The target is a putative phage metallopeptidase domain-containing protein from bacteria, or possibly one domain of it.

Target sequence: MKDNDFLKPGDTVSHSDKQLMESPEVEEIARQIIERESLEFGPAEIGYFLVYPNLSKYKAAKCVKASREVKYYSGNDYLIEISGEMWDMLDQKTREMVVFNQLLHVDPVYKAKNQEWKMKVRRPDFADYYEINDKYGNEWYKTVQATVSSLYDLDPKRESKVSL

Starting minibinder sequence: SEEAKEILELAKELAEILKENPSSMIAFALFMLDMQLIEIVGPDERFQEAIDKYENADSDEEYEEAFDEIIEVVEEYLNQ

Predicted starting complex, target first:
Amino acid sequence: MKDNDFLKPGDTVSHSDKQLMESPEVEEIARQIIERESLEFGPAEIGYFLVYPNLSKYKAAKCVKASREVKYYSGNDYLIEISGEMWDMLDQKTREMVVFNQLLHVDPVYKAKNQEWKMKVRRPDFADYYEINDKYGNEWYKTVQATVSSLYDLDPKRESKVSL
Amino acid sequence: SEEAKEILELAKELAEILKENPSSMIAFALFMLDMQLIEIVGPDERFQEAIDKYENADSDEEYEEAFDEIIEVVEEYLNQ
Repeated sequence: MKDNDFLKPGDTVSHSDKQLMESPEVEEIARQIIERESLEFGPAEIGYFLVYPNLSKYKAAKCVKASREVKYYSGNDYLIEISGEMWDMLDQKTREMVVFNQLLHVDPVYKAKNQEWKMKVRRPDFADYYEINDKYGNEWYKTVQATVSSLYDLDPKRESKVSL
Repeated sequence: SEEAKEILELAKELAEILKENPSSMIAFALFMLDMQLIEIVGPDERFQEAIDKYENADSDEEYEEAFDEIIEVVEEYLNQ
């Protein structure tokens, strides 16, 4: 019970309309990838979340370094956040690709001179992307193409012979 | 190749849509397609800079600039 003498009938407290939800499902997929690929994150702890309805209009997923306060209260060094409505529409293979991509951003570095771990976020490079494509196949773009066509009816544009 | 052209044209289309009518699903489609693009353009520094700008973007303007740079690189490869 949280009676608050400062709130009057009709008062509201504004907050984000997005819901950040810890996801055991994303975590389990990540654990399987970490074990299968022998990913090494030292002492780093990662939190896994879905954001409903979506993370943002420009990004479907992100990996960020936890703030000092988030680390203190949650124990996590990194947060992986994925758009929830998108996630709910993906098949298992595509879910694995998204999670693997985000895990490749996790880059804890041991600084021997300072005897400390520094929690960095790195961008996946050419070799990382090539590895993902090799594991999940080279026809993934057809899945993207079909999905976008069903949403936006892009068939006439994709049949264009010249882009001048 | 024909497959490479299809991927390049789709990437251009998705980036153009995002500039005008951003949505999480189209953003996801382009994000996944970028992994395919790396096989076509390789370690092209311009493409890598565009992706870096996208990853670090903080505003509508920065995202739109990143999409413009992706389109520019894609168009060069389409014209080869």

Every structure here, and every gain, loss or neutral effect, is a computational estimate rather than a measurement.

Trial 1 is M25E. In the binder's helix 2, M25 lies against target M86, M89 and L151. With M25E, predicted affinity stays about where it was. The glutamate only grazes target L151, while binder E6 and Q36 reach target Y141 and binder Q48 hydrogen-bonds to target R123. These additions may offset the lost nonpolar packing. The starting design remains the running best.

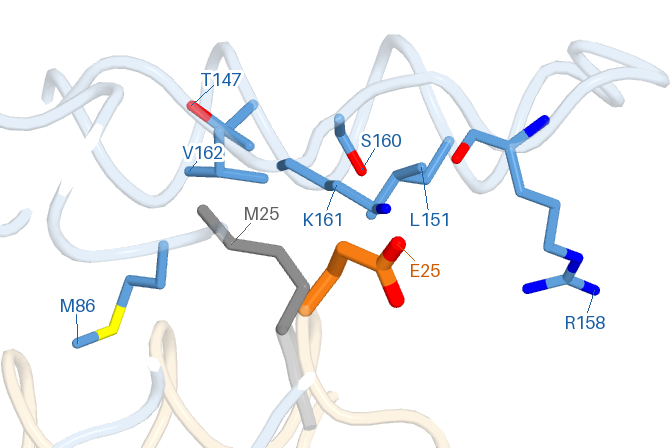
M25E near target M86, T147 and L151, with the old side chain gray, the new one orange and target residues blue. These views use one predicted model apiece and draw its polar contacts as dashes; the text follows the consensus of the predictions, so the two can differ.

Trial 2 is E13R, which reverses the charge of a helix 1 residue touching target L154. With this substitution, the target is expected to find the binder an essentially unchanged partner. The arginine makes no lasting target contact, which suggests that the original contact contributes little. The substitution is not kept.

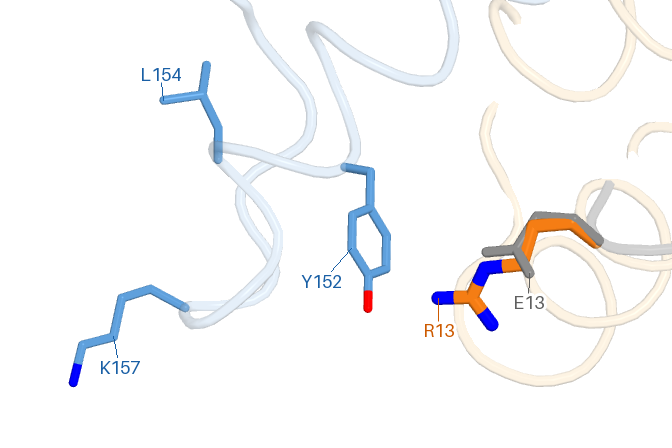
E13R with target Y152, L154 and K157.

Trial 3, E3G, removes a helix 1 side chain that rests on target Y141. The modelled interface is plausibly as stable as before. Glycine hardly reaches Y141, but binder E6 now meets that ring and may stand in for E3. The running best stays the same.

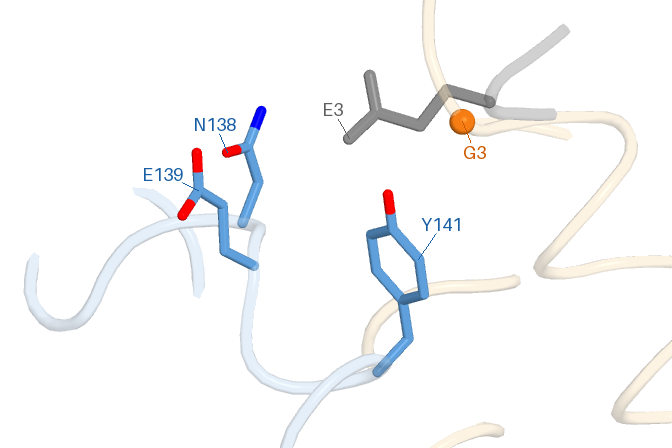
E3G beside target N138, E139 and Y141.

Trial 4 is F28R. On helix 2, F28 sits among target A60, M86, L90, T94 and V98. The model suggests that F28R leaves affinity far lower than before. The variant cannot be placed reliably, so its contacts are unknown. A charged side chain probably suits this largely nonpolar pocket poorly, since burial strips away its water. F28 stays.

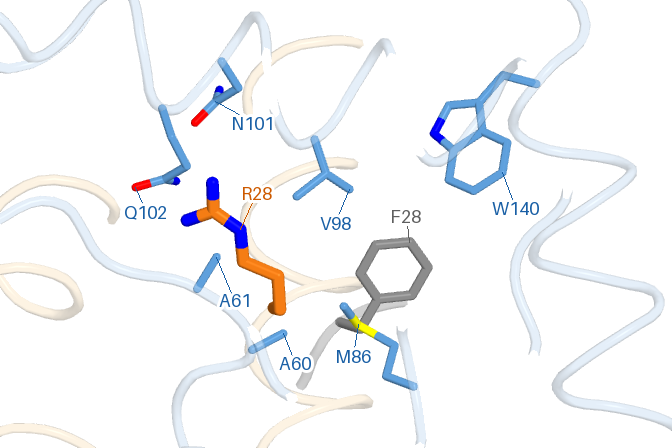
F28R laid onto the earlier design's pose, among target A60, M86, V98 and N101.

Trial 5 combines M25D and Y63L. Binder M25 contacts target M86, M89 and L151, and Y63 on helix 4 contacts target Y58 and K59. Against the running best, the predicted binding outcome is a loss. The aspartate only brushes M86 and L151, the leucine keeps Y58 alone, and the backbone hydrogen bond from binder S23 to target K57 disappears. Thinner packing at either site could be responsible, and neither substitution is kept.

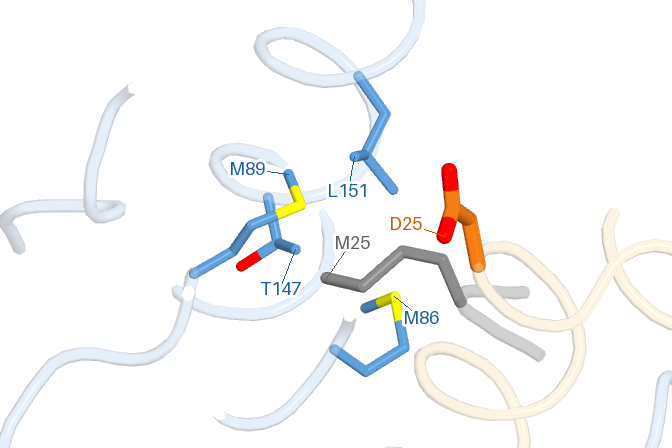
M25D with target M86, M89, T147 and L151.

Trial 6 pairs L18V with Y63I. L18 on helix 1 lightly touches target K57 and Y58, while binder Y63 lies against target Y58 and K59. Introduced into the running best, the pair produces a large loss in predicted binding. Yet valine meets Y58, and isoleucine retains both of the tyrosine's partners. Binder I26, F28 and L33 lose target V148, V98 and Y141, respectively. Both new residues are beta-branched and might disturb the helical bundle enough to shift helix 2. The pair is dropped.

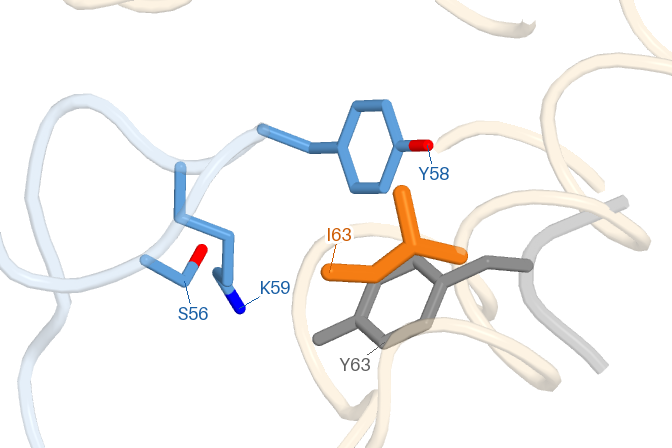
Y63I beside target S56, Y58 and K59.

Trial 7 makes S24D and M25P at the start of helix 2. S24 touches target N54 and hydrogen-bonds to target S83, and M25 covers target M86, M89 and L151. With this pair, computed affinity falls. The aspartate bonds to N54 instead of S83, and the proline retains only L151. Reduced packing or a more constrained backbone may contribute, though the two substitutions cannot be separated. Neither carries forward.

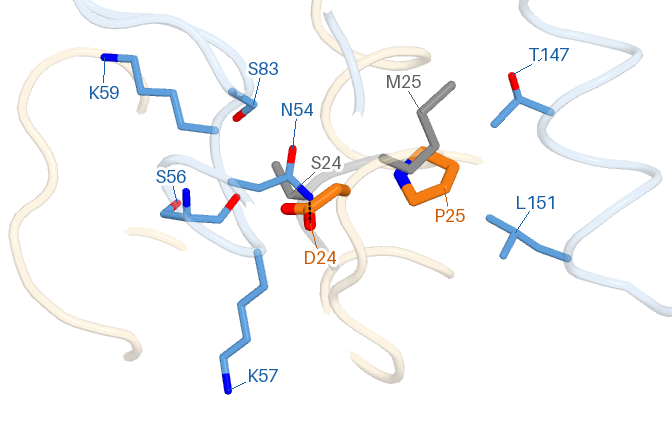
S24D and M25P with target N54, S83 and L151.

Trial 8 combines Q36S and D60P. Q36 on helix 2 rests against target N138 and W140, while D60 on helix 4 forms a salt bridge with target K57 and touches target Y58. With both built in, the target is predicted to find the binder a tighter partner. The serine hydrogen-bonds to the backbone of target Y141, and the proline keeps Y58 but gives up the salt bridge. Binder S24 also gains a hydrogen bond to the backbone of target S56. A short polar side chain may fit better against the target backbone, and proline may steady the start of helix 4, but neither is tested alone. Both enter the running best.

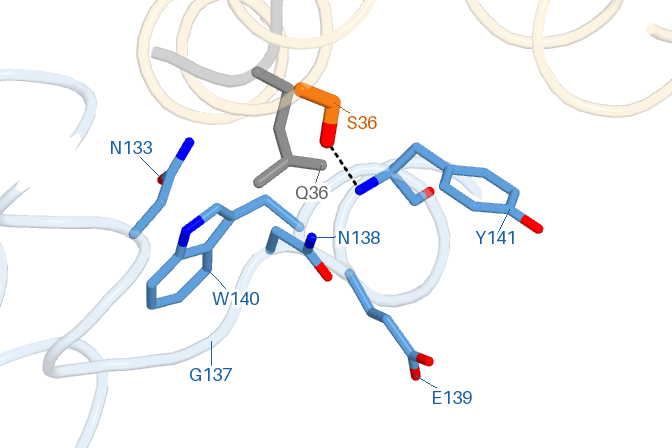
Q36S near target N138, W140 and Y141.

Trial 9 is I17R. In the new running best, I17 on helix 1 contacts target Y152 and R158. The modelled interface after I17R is plausibly more stable. Arginine still lies against Y152 and adds a hydrogen bond to it, while binder F31 gains target A60 and V98. A long side chain with a polar tip probably suits the tyrosine, which offers both a ring and hydrogen-bonding groups. I17R is carried forward with Q36S and D60P.

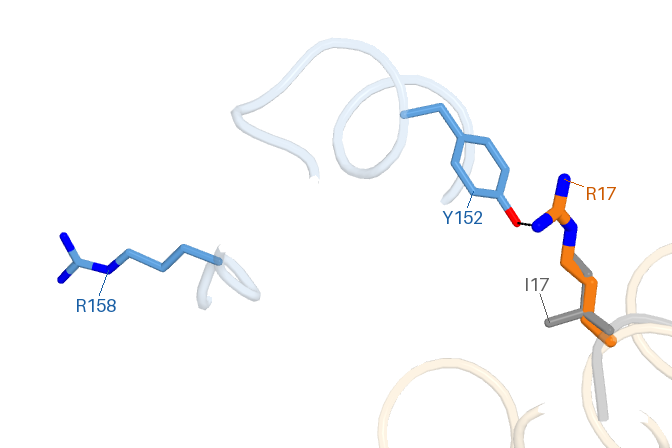
I17R with target Y152 and R158.

Trial 10 pairs L18N with N56E. Binder L18 grazes target K57 and Y58, and N56 on helix 3 has no consistent target partner. Compared with the running best, the computed binding outcome is a large loss. The glutamate forms a salt bridge with target R123, but the asparagine only skims K57, and binder S23 loses its backbone bond to that lysine. L18 may help support the binder's adjacent loop, a role that a polar residue would fill poorly. Neither substitution is kept.

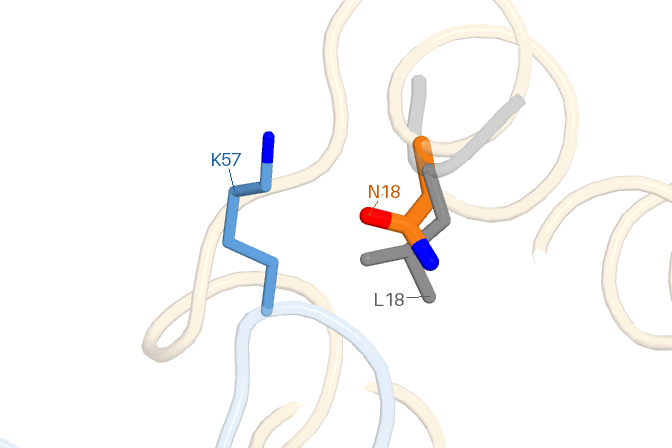
L18N next to target K57.

Trial 11 makes D52Y and E55M on helix 3. D52 forms a salt bridge with target R123. E55 touches target R123 and H105, hydrogen-bonds to H105, and bonds through its backbone to target K59. Introduced into the running best, the pair produces a large loss in predicted binding. Tyrosine meets target D125 and F126, and methionine meets target R123 and Y129, but the salt bridge and both hydrogen bonds vanish. New packing apparently cannot replace these polar interactions. Both acidic residues stay.

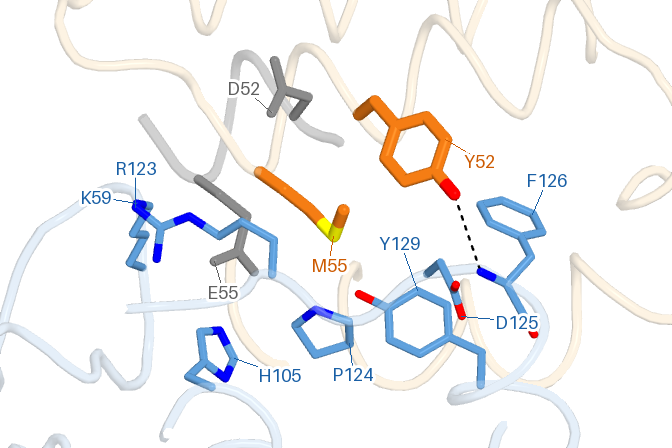
D52Y and E55M among target H105, R123, D125, F126 and Y129.

Trial 12 combines L33I and M35V on helix 2. L33 touches target Y141, while M35 reaches target M97, Y129, I132 and W140 and bonds through its backbone to target N133. With these substitutions, predicted affinity falls sharply. Isoleucine keeps Y141 and adds target V144, whereas valine loses M97 and W140. Valine may be too short for the pocket, and two beta-branched residues could also strain the helix. The running best is unchanged.

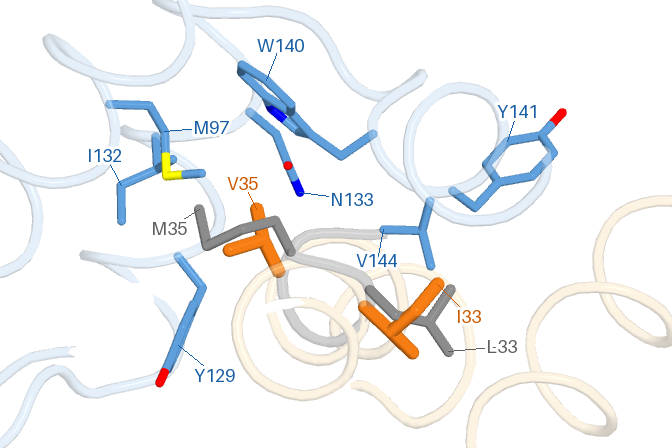
L33I and M35V with target M97, Y129, I132, W140, Y141 and V144.

Trial 13 pairs E55M with N56E. Binder E55 engages target K59, H105 and R123, while its neighbour N56 makes no stable target contact. With both substitutions, the target is expected to find the binder a looser partner. Methionine keeps the backbone bond to K59 and touches H105 without hydrogen-bonding to it. The new glutamate forms a salt bridge with R123, which seems insufficient compensation. The pair is set aside.

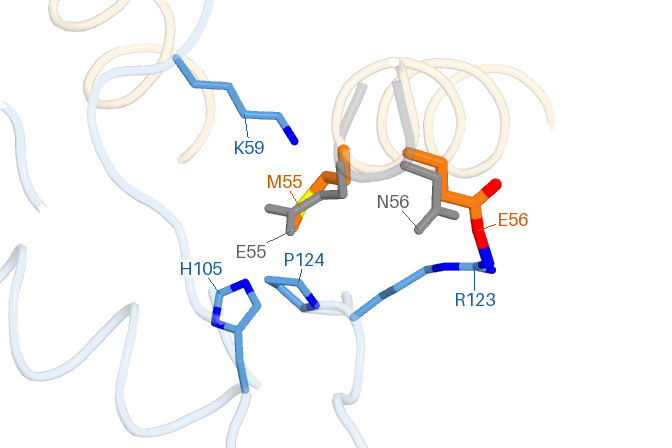
E55M and N56E near target K59, H105, R123 and P124.

Trial 14 is E55M alone, replacing the glutamate that hydrogen-bonds to target H105 and K59 and lies against target R123. The modelled interface is plausibly much less stable. Methionine retains the K59 backbone bond and contacts target H105, R123 and P124, but the H105 hydrogen bond is gone, as is the bond from binder R17 to target Y152. This points to a need for the carboxylate at position 55. The milder loss in trial 13 suggests that an acid at 56 partly substitutes for it. E55 stays.

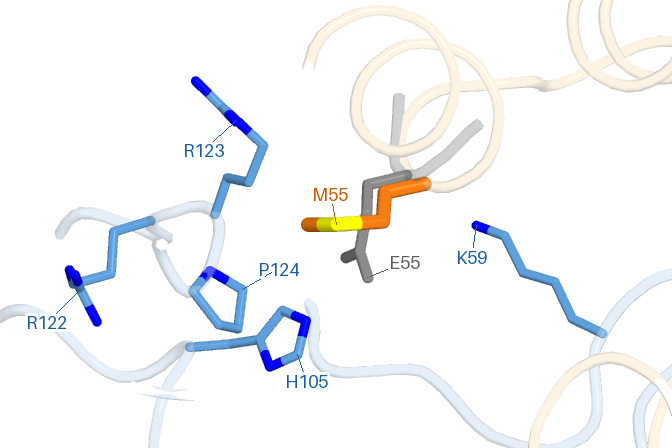
E55M with target K59, H105, R123 and P124.

Trial 15 combines L18N and D52Y. Binder L18 makes glancing contact with target K57 and Y58, and binder D52 pairs with target R123. Relative to the running best, the predicted binding outcome is a large loss. Asparagine barely reaches K57, tyrosine finds no steady partner, and the bond from binder S23 to target K57 disappears, as in trial 10. A displaced loop and the missing salt bridge could both contribute. Neither substitution is retained.

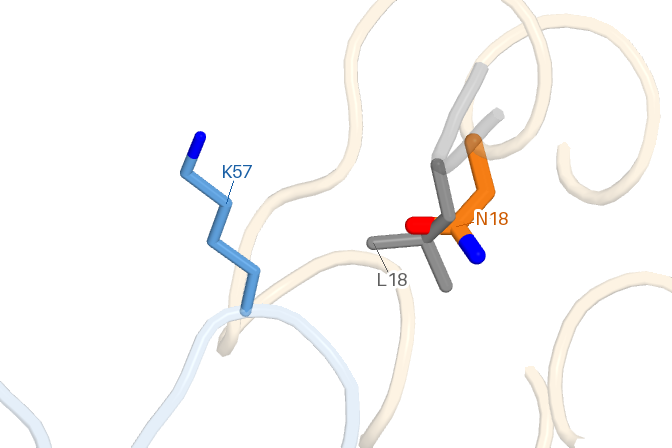
L18N beside target K57.

Trial 16 pairs M25L with E55M. Binder M25 sits against target M86, M89 and L151, and binder E55 engages target K59, H105 and R123. Introduced into the running best, they produce a large loss in computed binding. Leucine contacts target V148 and L151, leaving both target methionines, and binder M55 keeps only the backbone bond to K59. Since E55M alone is similarly costly, the effect of M25L is unclear. Both are dropped.

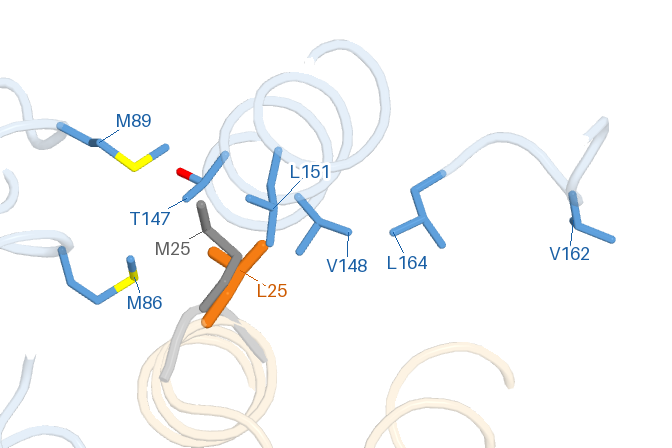
M25L among target M86, M89, V148 and L151.

Trial 17 makes P22M and S23Y in the loop between binder helices 1 and 2. P22 rests on target K57 and Y58, and S23 shares a backbone hydrogen bond with K57. With this pair, predicted affinity falls steeply. No dependable bound arrangement emerges, so contacts cannot explain the result. Removing proline and adding bulk might alter the turn that presents the binder backbone to K57. The pair is not kept.

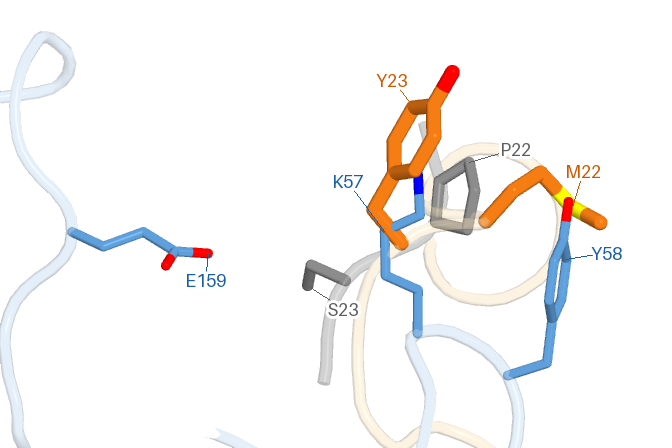
P22M and S23Y laid onto the earlier design's pose, near target K57, Y58 and E159.

The overall best is the design from trial 9, carrying I17R, Q36S and D60P, and it is predicted to bind far better than the start.

Final sequence: SEEAKEILELAKELAERLKENPSSMIAFALFMLDMSLIEIVGPDERFQEAIDKYENADSPEEYEEAFDEIIEVVEEYLNQ

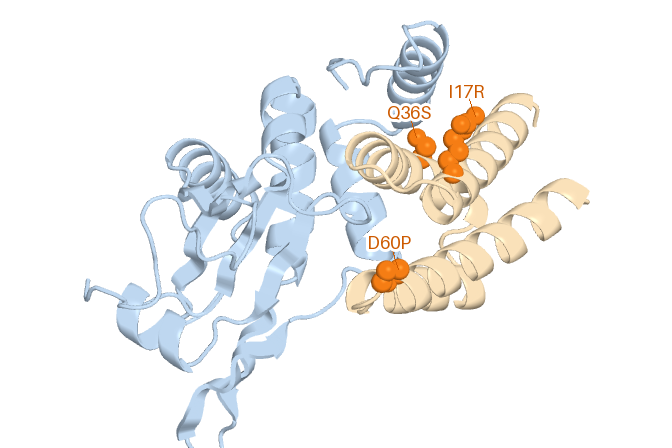
The final complex, with the target pale blue, the binder pale orange and side chains that differ from the start as orange spheres.

The predictions favor a binder whose helix 2 presents large nonpolar side chains. Binder F28 fills the pocket at target A60, M86, L90 and V98, with F31 and M32 alongside, and binder M35 reaches target M97 and W140. Binder M25 adds packing, although glutamate is tolerated there, and positions 3 and 13 also accept the substitutions tried.

Around this core, the predictions favor specific polar partners: binder R17 for target Y152, binder D52 for target R123, and binder E55 for target H105. They also favor, as a pair, a small hydrogen-bonding serine at binder position 36 and proline at 60. Target K57 and Y58 appear best served by keeping binder P22, S23 and Y63, with L18 nearby.

The clearest things to avoid are arginine at binder position 28 and a nonpolar replacement for E55. On the evidence of paired substitutions only, the predictions also disfavor shortening M35, removing the acid at 52, replacing L18 or Y63, and reshaping the loop and first turn of helix 2.